The target is a TIGR02301 family protein from Limoniibacter endophyticus: MRALLCAGLLAPLPVHAQVPYEKELLRLAEILGSLHYLRNLCGEEGGIWRNEMQKLIEIEKPDEAHRSRMIANFNRGYRSYGELYRQCTPMAVQVIERYTEEGGKIAETMSGRYGP

The starting antibody Fv, with its heavy (HC) and light (LC) chains each numbered sequentially: VH: QVQLQQSDAELVKPGASVKISCKASGYKFKVYPMHWVKQKPEQGLEWIGYIEPRKGDTKYNEKFKGKATLTADKSSSTAYMQLNSLTSEDSAVYFCKMLIFGYWGQGTTLTVSS VL: DIVMTQSQKFMSTSLGNRVSVTCKASQNVRNSVAWFQQKPGQSPKTLIYSASRRYSGVPDRFTGSGSGTDFTLTINNVQSEDLAEYFCQQSESDHLTFGGGTKLEIK

Predicted structure:
Amino acid sequence: MRALLCAGLLAPLPVHAQVPYEKELLRLAEILGSLHYLRNLCGEEGGIWRNEMQKLIEIEKPDEAHRSRMIANFNRGYRSYGELYRQCTPMAVQVIERYTEEGGKIAETMSGRYGP
Amino acid sequence: QVQLQQSDAELVKPGASVKISCKASGYKFKVYPMHWVKQKPEQGLEWIGYIEPRKGDTKYNEKFKGKATLTADKSSSTAYMQLNSLTSEDSAVYFCKMLIFGYWGQGTTLTVSS
Amino acid sequence: DIVMTQSQKFMSTSLGNRVSVTCKASQNVRNSVAWFQQKPGQSPKTLIYSASRRYSGVPDRFTGSGSGTDFTLTINNVQSEDLAEYFCQQSESDHLTFGGGTKLEIK
């Protein structure tokens, strides 16, 4: 996940990632929240994925409205699995892997849309 | 049935380099970081660093920068740690480990002796 | 770096007893603490993660508790195979740190 953030957000964005890719940023924020919950549930502990969310905000420099929506989506992603997965089951592991892949594709798409 | 199988013990001379392997199976290797840890009886456990196999991104304990180099081969699901310019202080047991799922490799004993 | 301190280096107990191994972090690590068992000549085996969650295959006589800075591994109904050294680890930061270990003897 850390590599996805670095790769996807290193490319210069011509309009500073405000309107044309808000949907992608909000989904990525949601994925980071879900991975924060699920990876901690399965033993990859700590604030690492919260830190990746903070890095995303620092790189994208969203205005206050965008920043609030990104944080809300992170929190929604974190909470959406709290009732479904209380233990690290094989299904929780499958969700980790699917979201890692989806997050990678989003970061790749954003880099390709606004990179050189 | 996650397994982390490390390469065999090494006996090497000072000044040499060694490359320790950690072959992973039973999970999607490229999804999770691989950590490396050094253990000496009187000095305890020291974290060396990790590698994220997908893109090869690494993070090192400052003490081991220049000493250790972490790489990964996704096609063989194998992580590697190279230790350079070996001295007797590098004699230890080295482990690969995962945070997720809590698995440890069996350890690789390195003896650096003239 | 976050310092993990296990103040007791040695503990001695009898079969069937309850023993508690303690670990103190130099700063708040939330629940990001794992406990390992290492038997002589073997690699570590992870028992507990997230302070209190057991890995599959770990006997339920091993329980973890605590949050923030103070953590405890409790071994109930101690058995002869529990002769080992026990370590705590924090993973709240990217830079993992480990306690110095507590050696458990069975008398």
């Amino acid at each position: 996940m850390r590599a996805l953030l670095c790769a996807g957000l290193l490319a210069p964005l011509p309009v500073h990632a405000q309107v044309p890719y808000e949907k992608e940023l909000l989904r990525l924020a949601e994925i980071l929240g879900s991975l924060h919950y699920l990876r901690n549930l399965c033993g990859e502990e700590g604030g690492i994925w919260r830190n990746e969310m903070q890095k995303l905000i620092e790189i994208e420099k969203p205005d206050e409205a965008h920043r609030s929506r990104m944080i809300a989506n992170f929190n929604r992603g974190y909470r959406s699995y709290g009732e479904l997965y209380r233990q690290c089951t094989p299904m929780a592991v499958q969700v980790i892997e699917r979201y890692t892949e989806e997050g990678g594709k989003i970061a790749e798409t954003m880099s390709g849309r606004y990179g050189p | 049935q996650v397994q982390l199988q490390q390469s065999d013990a090494e006996l090497v001379k000072p000044g040499a380099s060694v490359k320790i392997s950690c072959k992973a199976s039973g999970y999607k290797f490229k999804v999770y970081p691989m950590h490396w840890v050094k253990q000496k009886p009187e000095q305890g456990l020291e974290w060396i660093g990790y590698i994220e196999p997908r893109k090869g991104d690494t993070k090192y304990n400052e003490k081991f920068k220049g000493k250790a180099t972490l790489t990964a081969d996704k096609s063989s699901s194998t992580a590697y740690m190279q230790l350079n310019s070996l001295t007797s202080e590098d004699s230890a047991v080295y482990f690969c480990k995962m945070l997720i799922f809590g698995y440890w490799g069996q350890g690789t004993t390195l003896t650096v002796s003239s | 770096d976050i310092v993990m301190t296990q103040s007791q280096k040695f503990m001695s107990t009898s079969l069937g007893n309850r023993v508690s191994v303690t670990c103190k972090a130099s700063q708040n690590v939330r629940n990001s603490v794992a406990w390992f068992q290492q038997k002589p000549g073997q690699s570590p085996k992870t028992l507990i993660y997230s302070a209190s969650r057991r890995y599959s295959g770990v006997p339920d006589r091993f329980t973890g508790s605590g949050s923030g800075t103070d953590f405890t591994l409790t071994i109930n109904n101690v058995q002869s195979e529990d002769l080992a050294e026990y370590f705590c680890q924090q993973s709240e930061s990217d830079h993992l740190t480990f306690g110095g270990g507590t050696k458990l003897e069975i008398k």

All structures and binding outcomes described here were predicted by a model, not measured.

## Mutant 1: HC K55F

HC K55, in CDR-H2, had no stable contact with the target. Substituting phenylalanine was computed to be favorable, and this mutant became the template. The ring packed against G104 and E108 on a target helix. Glycine has no side chain, so it probably left room for a flat ring to lie close.

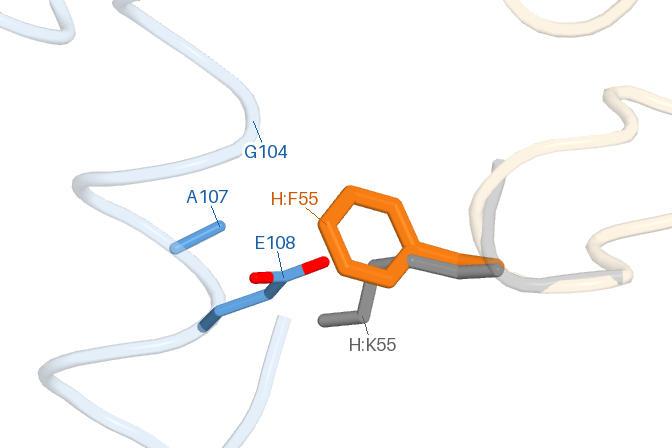
HC K55F near G104, A107 and E108, with the old binder overlaid on the new pose (old side chain gray, new one orange, target residues blue). In every panel, a dashed line is a polar contact in that particular model; the text counts only contacts that most of the models share.

## Mutant 2: HC R54K

Next door, HC R54 formed salt bridges with the target's E101 and E108 and packed on G104. The lysine mutant underperformed the template in silico. It kept only the bridge to E101, suggesting that arginine's longer reach and broad guanidinium group mattered beyond its charge.

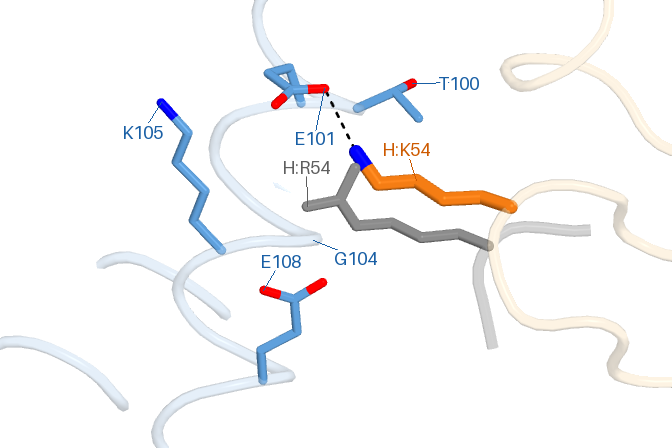
HC R54K with target T100, E101, G104, K105 and E108.

## Mutant 3: HC Y32N

In CDR-H1, HC Y32 rested on the target's I96 and E97 and hydrogen-bonded to E97. Asparagine here was expected to reduce affinity. It found a hydrogen bond to target R39 but gave up the tyrosine's contacts, apparently a poor trade.

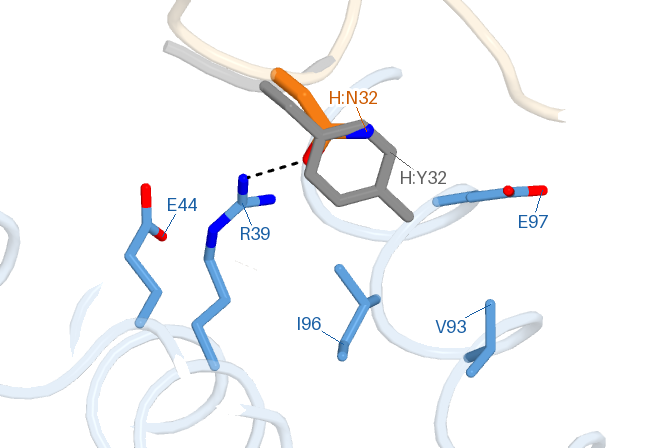
HC Y32N with target R39, E44, V93, I96 and E97.

## Mutant 4: LC Y49W

The framework residue LC Y49 lay against the target's C42 and G43, where a helix turns into a loop. Tryptophan was computed to be unfavorable. It kept those contacts and added target L41, but LC S91 lost its hydrogen bond to target E45. The larger ring may have disturbed the fit nearby.

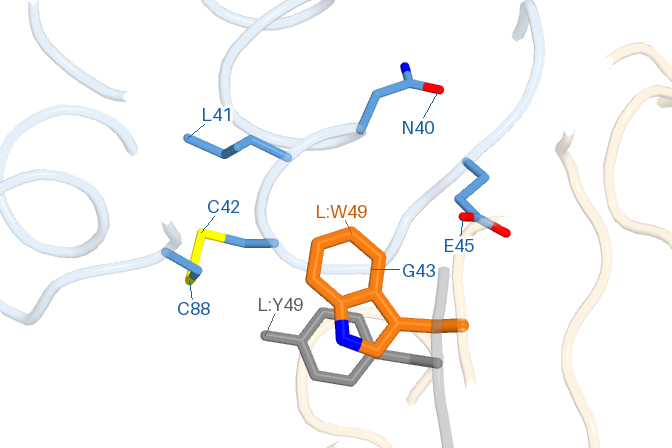
LC Y49W with target N40, L41, C42, G43, E45 and C88.

## Mutant 5: HC P33E

HC P33, in CDR-H1, packed against E44 in the target's loop. The glutamate mutant underperformed badly in silico, and the model could not place it reliably. A negative charge beside the target's E44 and E45 was a likely cause, as was losing proline's rigidity.

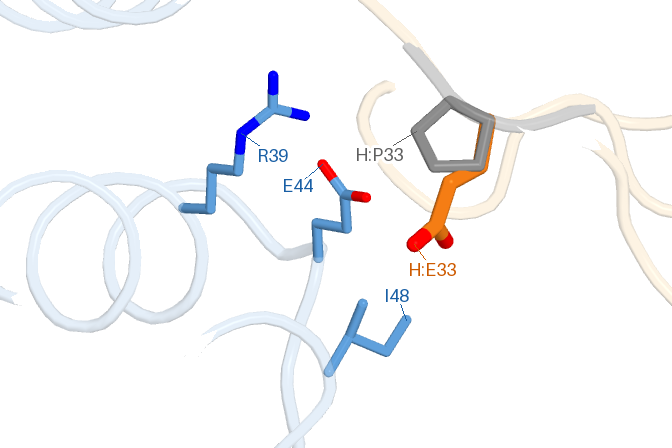
HC P33E overlaid on the template's pose, with target R39, E44 and I48.

## Mutant 6: HC F101Y

HC F101, in CDR-H3, touched the target's V93. Adding a hydroxyl to make tyrosine was expected to reduce affinity. The ring still met V93, so the contacts did not explain the decline, though a polar tip may have suited this hydrophobic spot poorly.

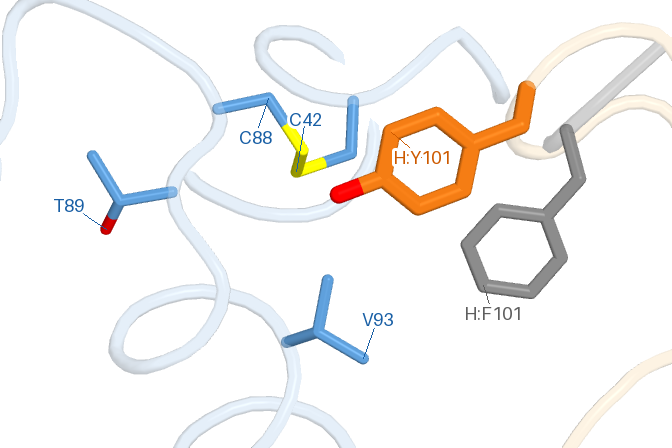
HC F101Y with target C42, C88, T89 and V93.

## Mutant 7: LC S32K

LC S32, in CDR-L1, sat against the target's E45. With lysine there, predicted affinity was essentially unchanged, and the template was kept. The lysine packed on E45 and hydrogen-bonded to target N40, but formed no salt bridge.

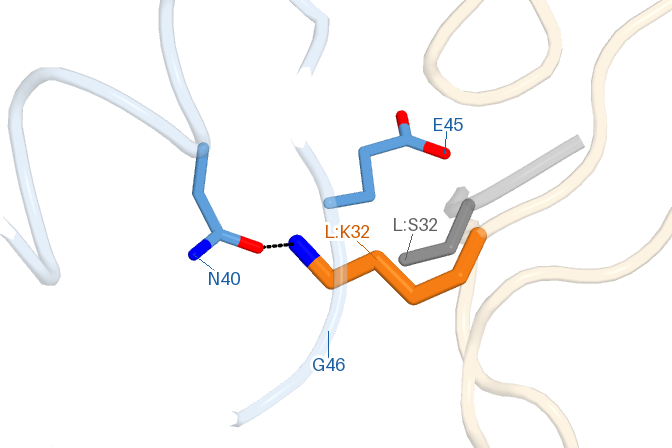
LC S32K with target N40, E45 and G46.

## Mutant 8: LC Y49V

This substitution put a small, branched valine in place of the LC Y49 ring that covered the target's C42 and G43. It was computed to be strongly unfavorable, and no dependable binding mode emerged. Valine was probably too short to cover the same surface.

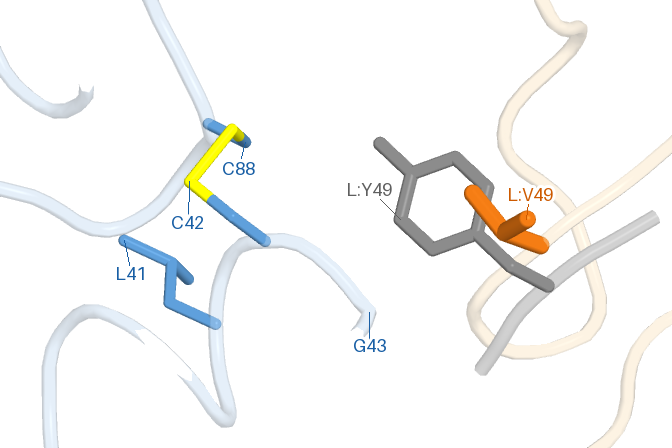
LC Y49V with target L41, C42, G43 and C88.

## Mutant 9: HC L99R

HC L99, in CDR-H3, leaned on the target's E44. The arginine mutant performed on a par with the template in silico and was not carried forward. It retained that packing and engaged target E45 through a salt bridge and a hydrogen bond to its backbone. The cost of pulling charged groups out of water may have offset these gains.

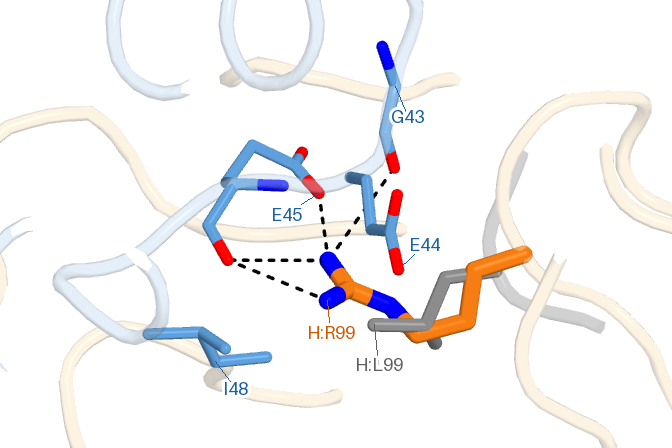
HC L99R with target G43, E44, E45 and I48.

## Mutant 10: HC-independent change, LC S32H

Histidine replaced LC S32, the serine beside the target's E45. The substitution was computed to be neutral and was not kept. The ring packed on E45 much as serine had, finding no new partner.

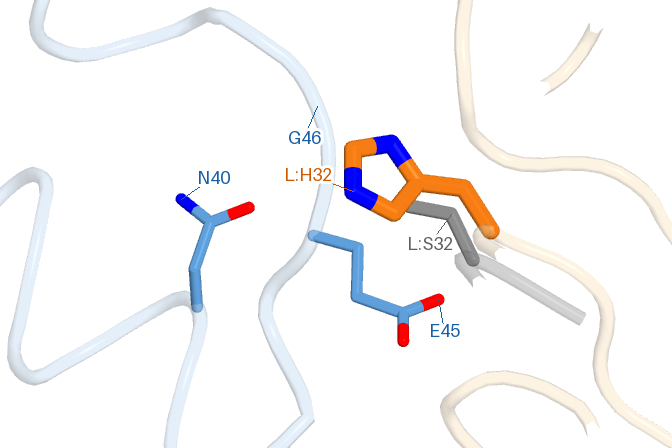
LC S32H with target N40, E45 and G46.

## Mutant 11: HC Y32D

Aspartate took the place of HC Y32, which packed on the target's I96 and E97 and hydrogen-bonded to the latter. This was expected to reduce affinity sharply, and the predicted pose became uncertain. Besides removing the ring, it put a negative charge near E97, which likely made matters worse than with asparagine.

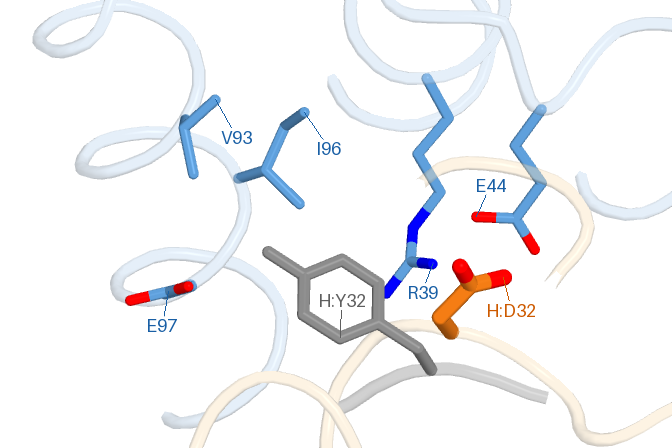
HC Y32D overlaid on the template's pose, with target R39, E44, V93, I96 and E97.

## Mutant 12: LC S50G

LC S50, in CDR-L2, hydrogen-bonded to the target's E45 through both its backbone and its hydroxyl. The glycine mutant roughly matched the template in silico and was set aside. The backbone bond survived, so the hydroxyl appeared dispensable.

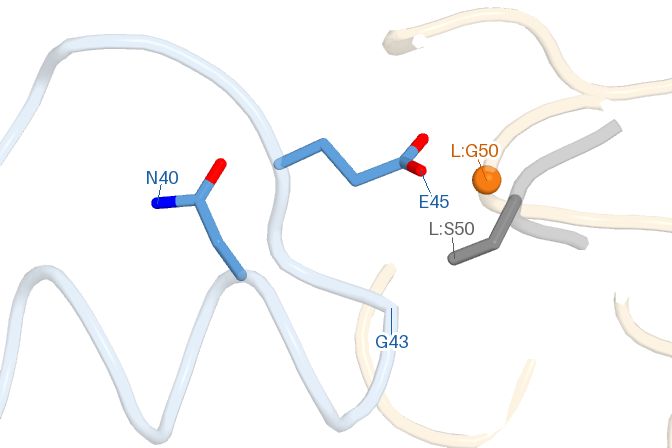
LC S50G with target N40, G43 and E45.

## Mutant 13: LC Y49L

Leucine was tried in place of LC Y49, over the target's C42 and G43. The mutant fell far short of the template in silico, with no trustworthy pose. Since valine had done likewise and tryptophan had lost less, the site seemed to need a flat aromatic ring, ideally of tyrosine's size.

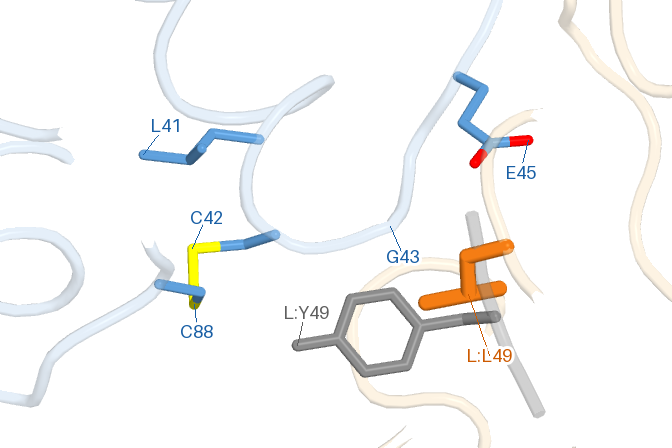
LC Y49L with target L41, C42, G43, E45 and C88.

## Mutant 14: LC S32R

LC S32, which contacted the target's E45, was changed to arginine. No real change in affinity was expected, and the template stayed. Arginine packed on target N40 and E45 without making a salt bridge. Along with lysine and histidine, it marked this as a tolerant position with little to offer.

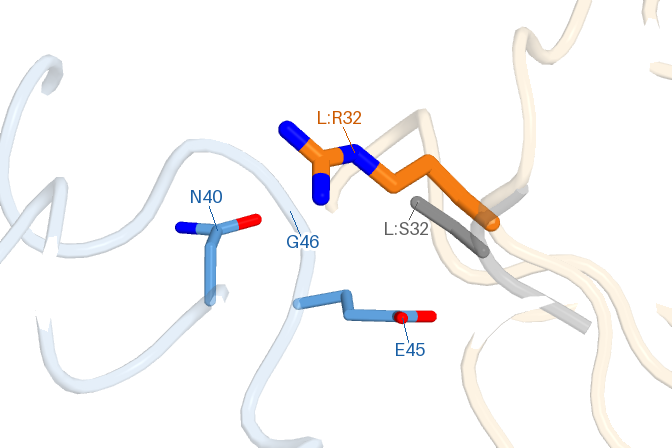
LC S32R with target N40, E45 and G46.

## Mutant 15: HC H35R

HC H35, at the end of CDR-H1, made no lasting contact with the target. The arginine mutant outperformed the template by a wide margin in silico and replaced it, carrying HC K55F along.

HC R35 formed a salt bridge with the target's E45, and the surroundings shifted. HC K97 also paired with E45, HC P33 met target I48 and HC K28 bridged to target E97, while HC L99 left E44 and LC S32 left E45. The gain probably came from seating E45 between positive charges, together with this repacking. HC L99R had reached the same glutamate without benefit, so where the charge came from seemed to matter.

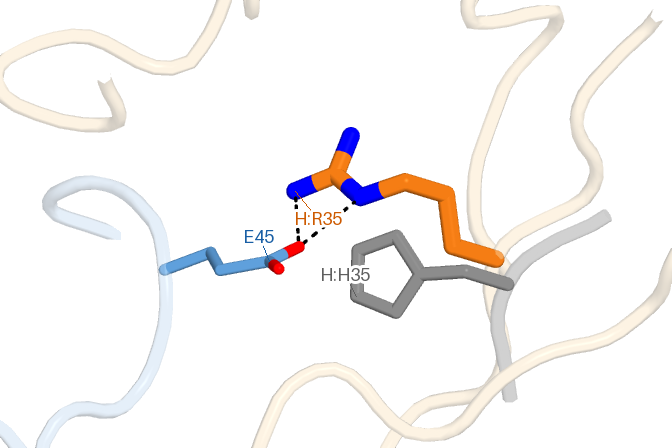
HC H35R with target E45.

## Mutant 16: HC Y32Q

In the new template, HC Y32 still packed on and hydrogen-bonded to the target's E97. Glutamine was computed to be highly unfavorable, leaving the binding mode unresolved. As with asparagine and aspartate, a polar group without the ring seemed unable to stand in for tyrosine.

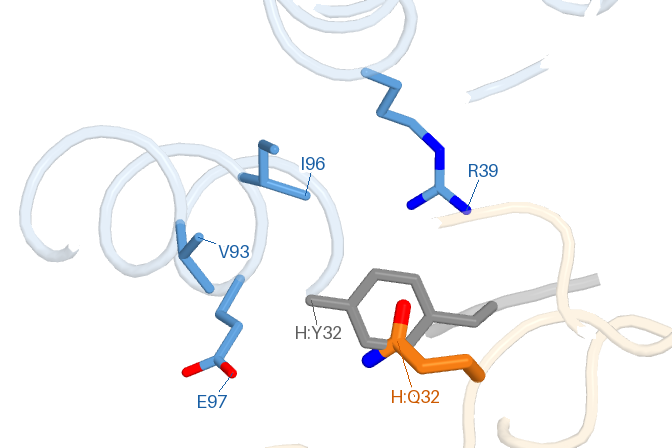
HC Y32Q with target R39, V93, I96 and E97.

## Mutant 17: HC V31L

HC V31, in CDR-H1, packed against the target's E97 and T100, and its backbone hydrogen-bonded to target R39. Leucine was expected to enhance affinity, and the substitution joined the template. Its partners were the same as valine's, so the contacts gave no clear reason, though the longer side chain may have fitted the helix more snugly.

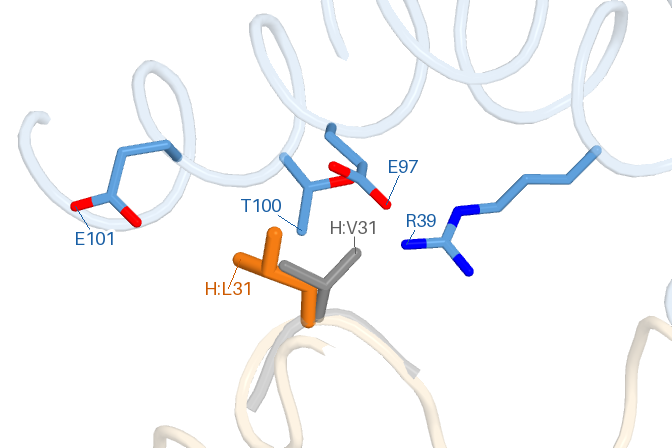
HC V31L with target R39, E97, T100 and E101.

## Mutant 18: HC F101M

Methionine replaced the HC F101 ring that rested on the target's V93. The mutant underperformed heavily in silico and was dropped. Methionine held no stable contact, and HC L99 and LC L96 lost their interactions with target E45. The rigid ring may have both covered V93 and helped position CDR-H3.

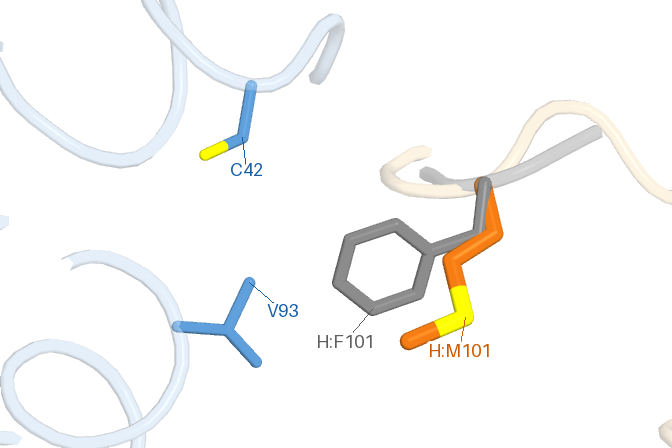
HC F101M with target C42 and V93.

## The best design

Mutant 17, combining HC K55F, H35R and V31L, was the best overall. It far outperformed the starting antibody in silico, and its interface was predicted with confidence.

Its sequence: VH: QVQLQQSDAELVKPGASVKISCKASGYKFKLYPMRWVKQKPEQGLEWIGYIEPRFGDTKYNEKFKGKATLTADKSSSTAYMQLNSLTSEDSAVYFCKMLIFGYWGQGTTLTVSS VL: DIVMTQSQKFMSTSLGNRVSVTCKASQNVRNSVAWFQQKPGQSPKTLIYSASRRYSGVPDRFTGSGSGTDFTLTINNVQSEDLAEYFCQQSESDHLTFGGGTKLEIK

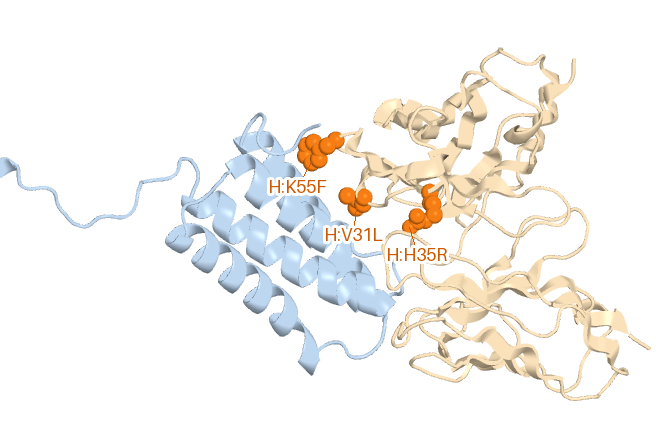
The final complex, with the target in pale blue, the binder in pale orange and the side chains that differ from the start as orange spheres.

## What this target wants

The predictions favored positive charge placed precisely against the target's glutamates. In the loop, target E45 paired with HC R35 and HC K97, with HC L99, LC S91 and LC L96 packed around it. Along the helix, HC R54 spanned target E101 and E108, while HC K28 and HC K30 met target E97 and E101, respectively.

They also favored particular aromatic rings: tyrosine at HC 32 against target E97, tyrosine at LC 49 over target C42 and G43, phenylalanine at HC 101 on target V93, and phenylalanine at HC 55 over target G104, A107 and E108. At HC 31, leucine was preferred to valine beside target E97 and T100.

The models argued against acidic residues at HC 32 or HC 33, lysine at HC 54, and swapping the rings at HC 32, HC 101 or LC 49 for non-aromatic side chains. Even slightly larger rings were disfavored at HC 101 and LC 49. The substitutions tried at LC 32, LC 50 and HC 99 made little predicted difference, a reminder that an extra contact or a nearby positive charge was not enough by itself.